# Variants of a minibinder against an Acrocarpospora DUF5318 protein

The target was a DUF5318 domain-containing protein from Acrocarpospora.

Target sequence: MWSQRAVVDYGLAKRAAIQSIRSGHVESRDVCDAHPYLLRAARTLGEPTDYGCPICERRNVTHVTYVYGDELGRSAGRVKASSDLAEMAHEYEEFRVYVVEVCQGCGWNHLAVSFLLGTGGSLARGGLPG

Starting binder sequence: NEKNQEILRKLQIYFLAAGAEGDYEEFEKLLKRFKELAKEFGMIDEEVIKILEKQKKYLKKRMQ

Every structure, and every verdict on whether a swap strengthened, weakened or preserved binding, was computed rather than measured.

## 1. E21Y

Glu21, in the binder's first helix, lay against target Tyr37 and Arg40 and formed a salt bridge with the arginine. E21Y — predicted call: no difference.

Tyr21 touched the same target residues without the salt bridge. Either the ring made up for the lost charge pair, or that pair contributed little. The starting design remained the current lead.

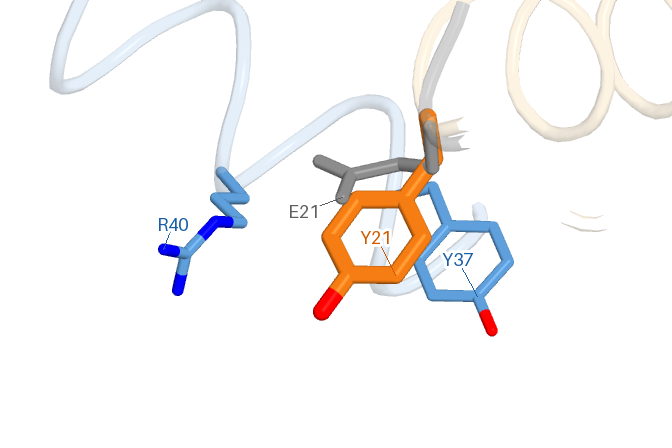
E21Y beside target Tyr37 and Arg40, with the old side chain in gray, the new one in orange and target residues in blue. Dashes in these pictures mark polar contacts in a single prediction; a bond that most other predictions lack is treated as absent in the text.

## 2. Q55I

Gln55, in the binder's third helix, rested against target Tyr68. Versus the current lead, Q55I was predicted to bind about equally well.

Ile55 kept that contact and also reached target loop residues Ala76 and Gly77. Extra nonpolar contact with this loop apparently offered little, and the swap was not kept.

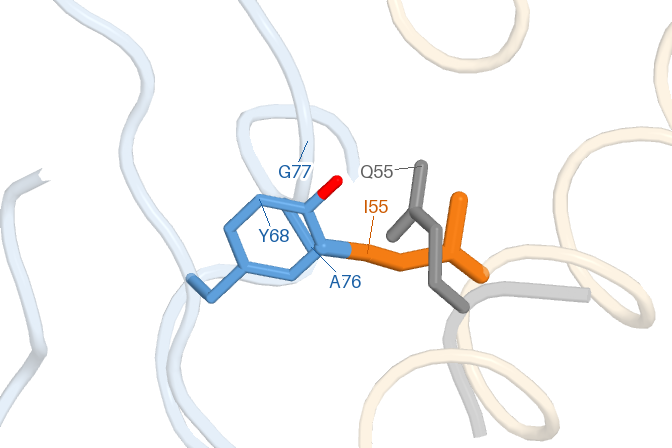
Q55I with target Tyr68, Ala76 and Gly77.

## 3. A17K

Ala17, in the binder's first helix, sat against Tyr37 and Leu38 of a target helix. The A17K variant's modelled grip on the target was far looser than before.

The binder adopted a different pose, in which Lys17 touched target Leu111. A long, charged side chain probably could not fit the largely nonpolar spot that had held a methyl group, forcing the binder to shift. Ala17 stayed.

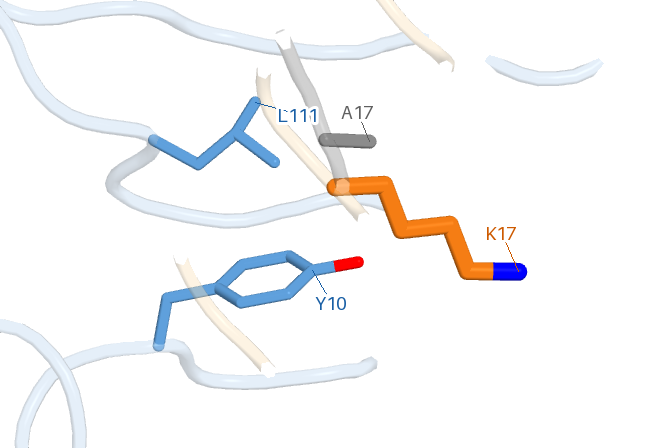
A17K, with the old binder laid onto the new pose and target Tyr10 and Leu111 drawn.

## 4. E2L

Glu2, near the start of the binder's first helix, only grazed target Ala13. E2L — computed call: no difference.

Leu2 made no consistent contact with the target. The position seemed too peripheral for its charge or greasiness to matter, and the lead was unchanged.

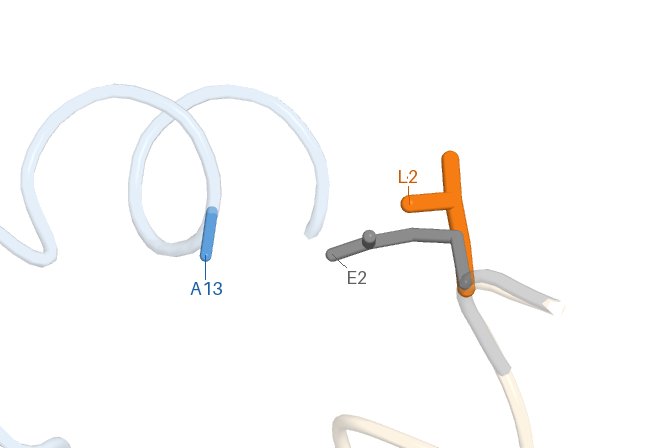
E2L with target Ala13.

## 5. R62D

Arg62, late in the binder's third helix, lay against target Arg74 and near another positive charge, target Arg78. Versus the current lead, R62D was expected to bind about as well.

Asp62 formed a salt bridge with target Arg74. Elsewhere, binder Tyr14 gained a hydrogen bond to target Asp33, and binder Tyr58 met target Gly73. Turning repulsion into attraction brought no evident benefit, perhaps because water screened the charges along this loop. The swap was set aside.

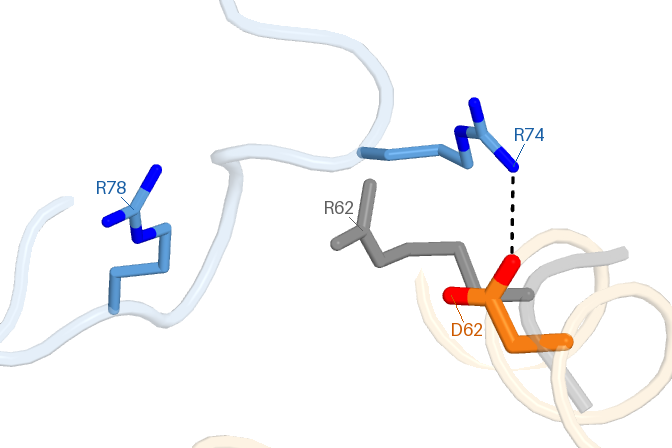
R62D with target Arg74 and Arg78.

## 6. L16M

Leu16, in the binder's first helix, nestled against Tyr66, Tyr68 and Tyr98 on the target's strands. The L16M variant's predicted grip was tighter than before.

Met16 touched the same tyrosines, while new contacts joined binder Gln12 to target Tyr98, binder Tyr58 to target Gly73, and binder Arg62 to target Arg78. Methionine is unbranched and flexible, and its sulfur interacts favorably with aromatic rings, so it may have fitted the cluster more closely than leucine. This variant became the current lead.

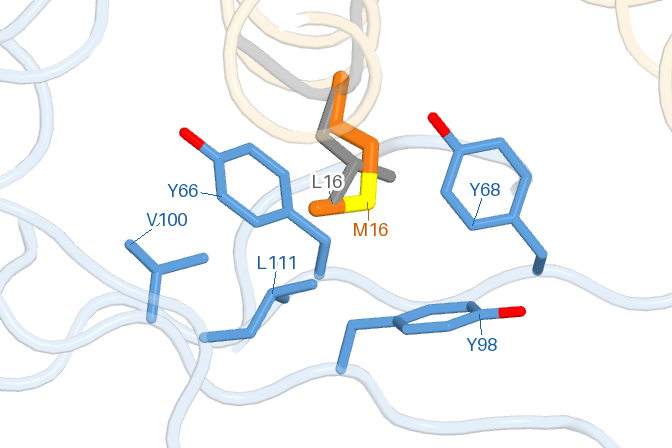
L16M with target Tyr66, Tyr68, Tyr98, Val100 and Leu111.

## 7. Y58I

In the new lead, Tyr58 of the binder's third helix leaned on target Gly73. Y58I — predicted call: no difference.

Ile58 only brushed target Asp70, Gly73 and Ala76, which suggested that the ring's contact with this loop had been worth little. The swap was not carried forward.

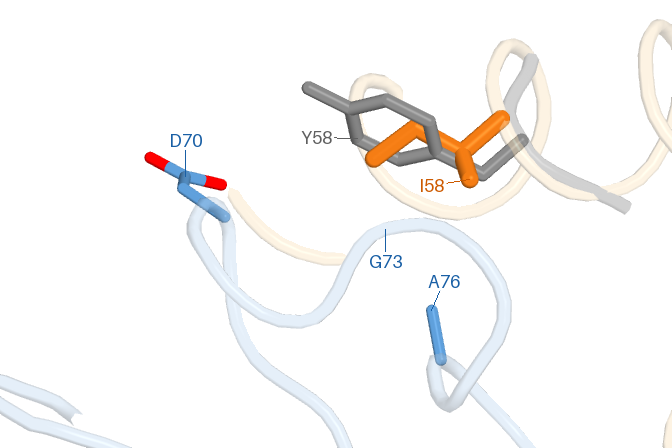
Y58I with target Asp70, Gly73 and Ala76.

## 8. Y14K

Tyr14, in the binder's first helix, hydrogen-bonded to the backbone of target Asp33 and lay against target His35. Versus the current lead, Y14K bound about equally well in the prediction.

Lys14 kept the His35 contact and formed a salt bridge with Asp33, while binder Arg62 gained a hydrogen bond to the backbone of target Arg74. However, binder Lys10 lost its close packing against Asp33 and its hydrogen bonds to target Asn109. The neighboring lysines may have competed for the same acid, so that gains and losses cancelled. Tyr14 stayed.

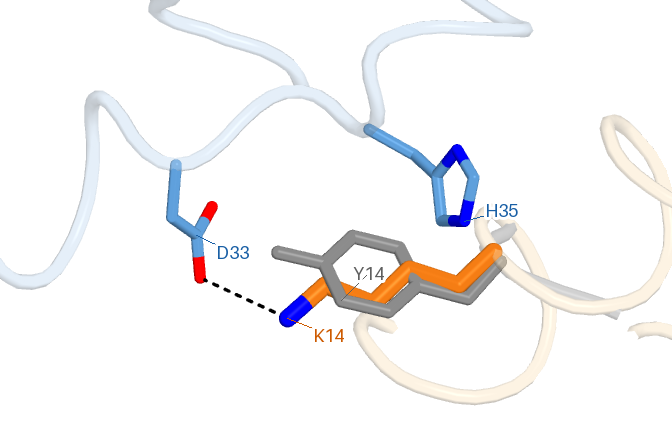
Y14K with target Asp33 and His35.

## 9. A20H

Ala20, toward the end of the binder's first helix, touched target Tyr66. The A20H variant's computed grip was no tighter or looser than before.

His20 kept that contact and reached target Val79, hydrogen-bonding to its backbone. Binder Tyr58 traded its contact with target Gly73 for a hydrogen bond to the backbone of target Asp70, and binder Arg62 no longer lay against target Arg78. There was evidently room for a ring, though the cost of stripping water from it may have offset the new bond. The lead kept Ala20.

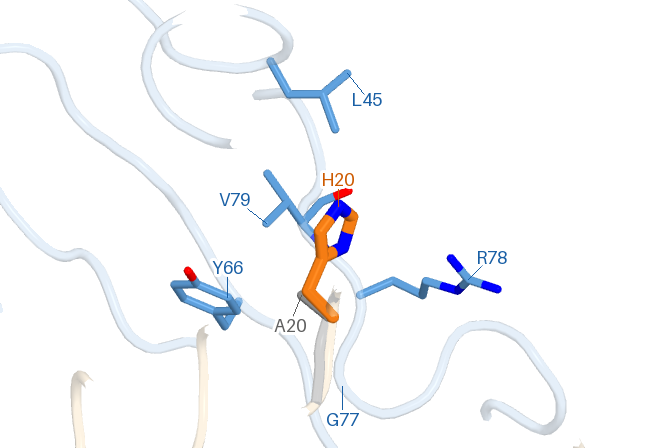
A20H with target Leu45, Tyr66, Gly77, Arg78 and Val79.

## 10. Y14A

This swap removed the ring of binder Tyr14, which touched target His35 and hydrogen-bonded to the backbone of target Asp33. Y14A — modelled call: no difference.

Ala14 still touched His35 but lost the hydrogen bond. Binder Lys10 gained a bond to the backbone of target Val31 and lost its packing against Asp33. With both lysine and alanine tolerated, the ring appeared dispensable. The lead was unchanged.

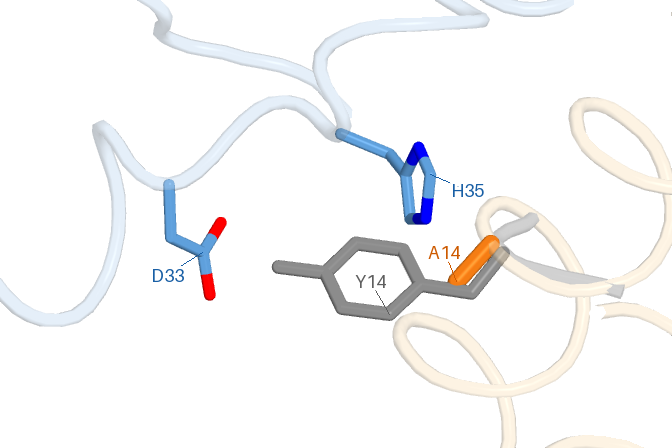
Y14A with target Asp33 and His35.

## 11. K10H

Lys10, in the binder's first helix, lay against target Asp33 in a salt bridge and hydrogen-bonded to the side chain and backbone of target Asn109. Versus the current lead, K10H was predicted to bind about as well.

His10 touched Asp33 and hydrogen-bonded to it, but the salt bridge and the Asn109 bonds were gone. A polar partner for Asp33 may have been sufficient here. The swap was not kept.

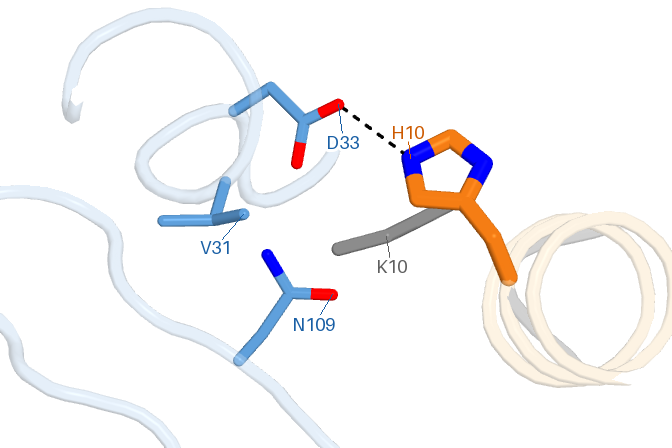
K10H with target Val31, Asp33 and Asn109.

## 12. D23L

Asp23, in the loop between the binder's first and second helices, touched target Tyr37 and hydrogen-bonded to it. The D23L variant's predicted grip was far looser than before.

Leu23 still touched Tyr37, but its side chain could not hydrogen-bond. Also lost were binder Tyr14's bond to the backbone of target Asp33, binder Lys10's packing against Asp33, and binder Gln12's contact with target Tyr98. New contacts from binder Arg9 to target Ala13, and from binder Tyr58 to target Tyr68 and Gly69, did not compensate. The aspartate probably anchored the tyrosine's hydroxyl and may also have shaped the binder's own turn. Asp23 stayed.

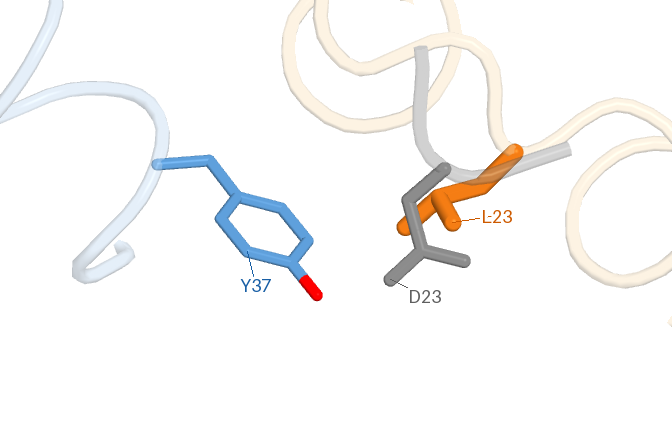
D23L with target Tyr37.

## 13. M16P

Binder Met16 sat in the first helix against target Tyr66, Tyr68 and Tyr98. M16P — predicted call: far worse.

The variant could not be placed reliably on the target, so no new contacts could be read. Proline lacks the backbone amide hydrogen that a helix needs, and it likely distorted the main binding helix while also removing methionine's reach into the tyrosines. Met16 was retained.

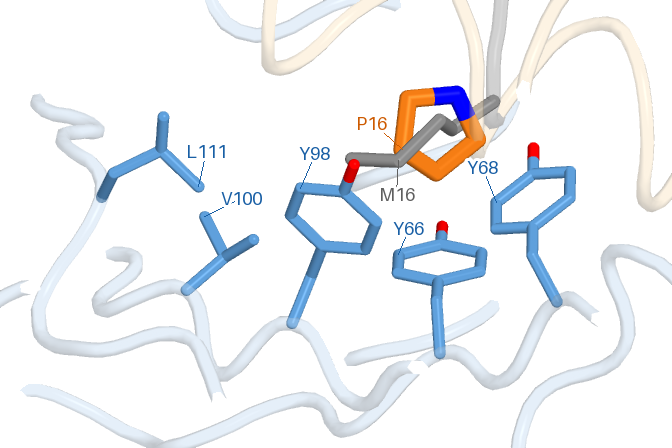
M16P with target Tyr66, Tyr68, Tyr98, Val100 and Leu111.

## 14. F15V

Phe15, in the binder's first helix, made only glancing contact with target Tyr68. Versus the current lead, F15V was predicted to bind better.

Val15 had no lasting contact with the target, but the interface shifted elsewhere. Binder Arg9 met target Ala13, while binder Lys10 settled against target Asn109 and hydrogen-bonded to the backbone of target Val31. Binder Gln12, Tyr58 and Arg62 lost their packing against target Tyr98, Gly73 and Arg78, respectively. These contacts did not clearly explain the gain, though removing a bulky ring may have let the helices seat differently. The variant became the current lead, carrying F15V alongside L16M.

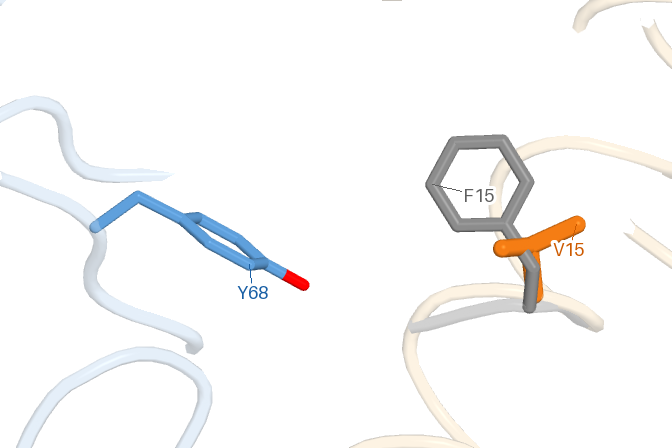
F15V with target Tyr68.

## 15. Y58M

In this lead, Tyr58 of the binder's third helix rested on target Ala76. The Y58M variant's modelled grip was no tighter or looser than before.

Met58 made the same contact. As the isoleucine variant had suggested, this position seemed not to need an aromatic ring. The swap was not adopted.

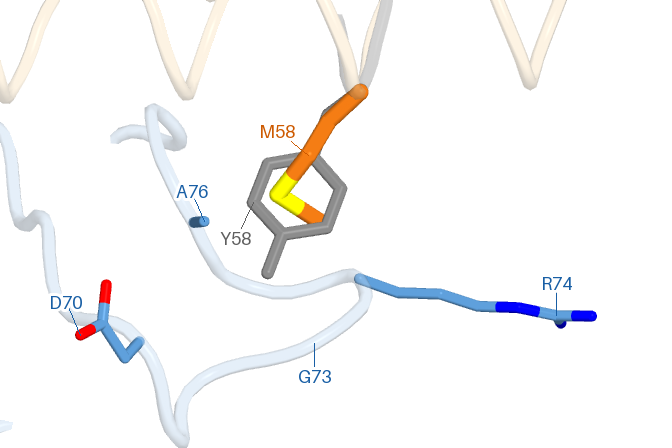
Y58M with target Asp70, Gly73, Arg74 and Ala76.

## 16. E21S

Binder Glu21 still lay against target Tyr37 and Arg40, with a salt bridge to the latter. E21S — computed call: no difference.

Ser21 touched only Tyr37, and a separate salt bridge between binder Glu47 and target Arg96 also disappeared. Since both tyrosine and serine were tolerated, the charge pair with Arg40 probably added little. The lead kept Glu21.

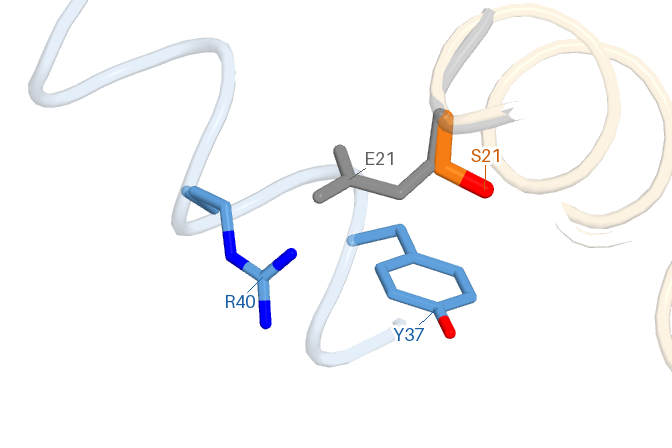
E21S with target Tyr37 and Arg40.

## The final design

The best design in the series was the starting sequence with L16M and F15V. It was predicted to bind far better than the start, and its interface was modelled with confidence.

Final binder sequence: NEKNQEILRKLQIYVMAAGAEGDYEEFEKLLKRFKELAKEFGMIDEEVIKILEKQKKYLKKRMQ

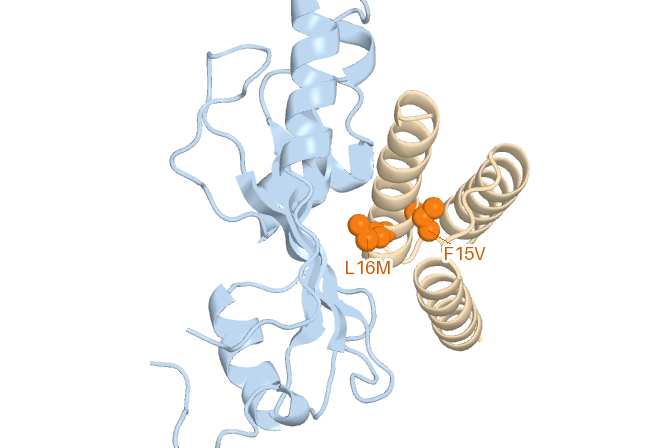
The whole final complex, with the target in pale blue, the binder in pale orange and the side chains changed by F15V and L16M as orange spheres.

## What this target wants from a binder

The predictions favored a first helix that laid nonpolar side chains across the target's strands and against its Tyr37 helix. At binder position 16, methionine suited target Tyr66, Tyr68 and Tyr98 better than leucine did. Position 17 favored small alanine over lysine against target Tyr37 and Leu38, and loop position 23 favored aspartate, a hydrogen-bond acceptor for Tyr37, over leucine. Just outside the interface, position 15 did better with valine than phenylalanine, probably through an indirect effect.

Binder Ile13 lay against target Val100, His110 and Leu111, with binder Glu6 and Arg9 extending the contact along the helix. None of these was varied, so their preferences remained untested.

Binder positions 2, 10, 14, 20, 21, 55, 58 and 62 tolerated the individual swaps tried, and an added salt bridge or loop contact there did not by itself improve predicted binding. The changes the predictions most disfavored were a long, charged side chain at 17, proline within the helix at 16, and a nonpolar replacement for the aspartate at 23.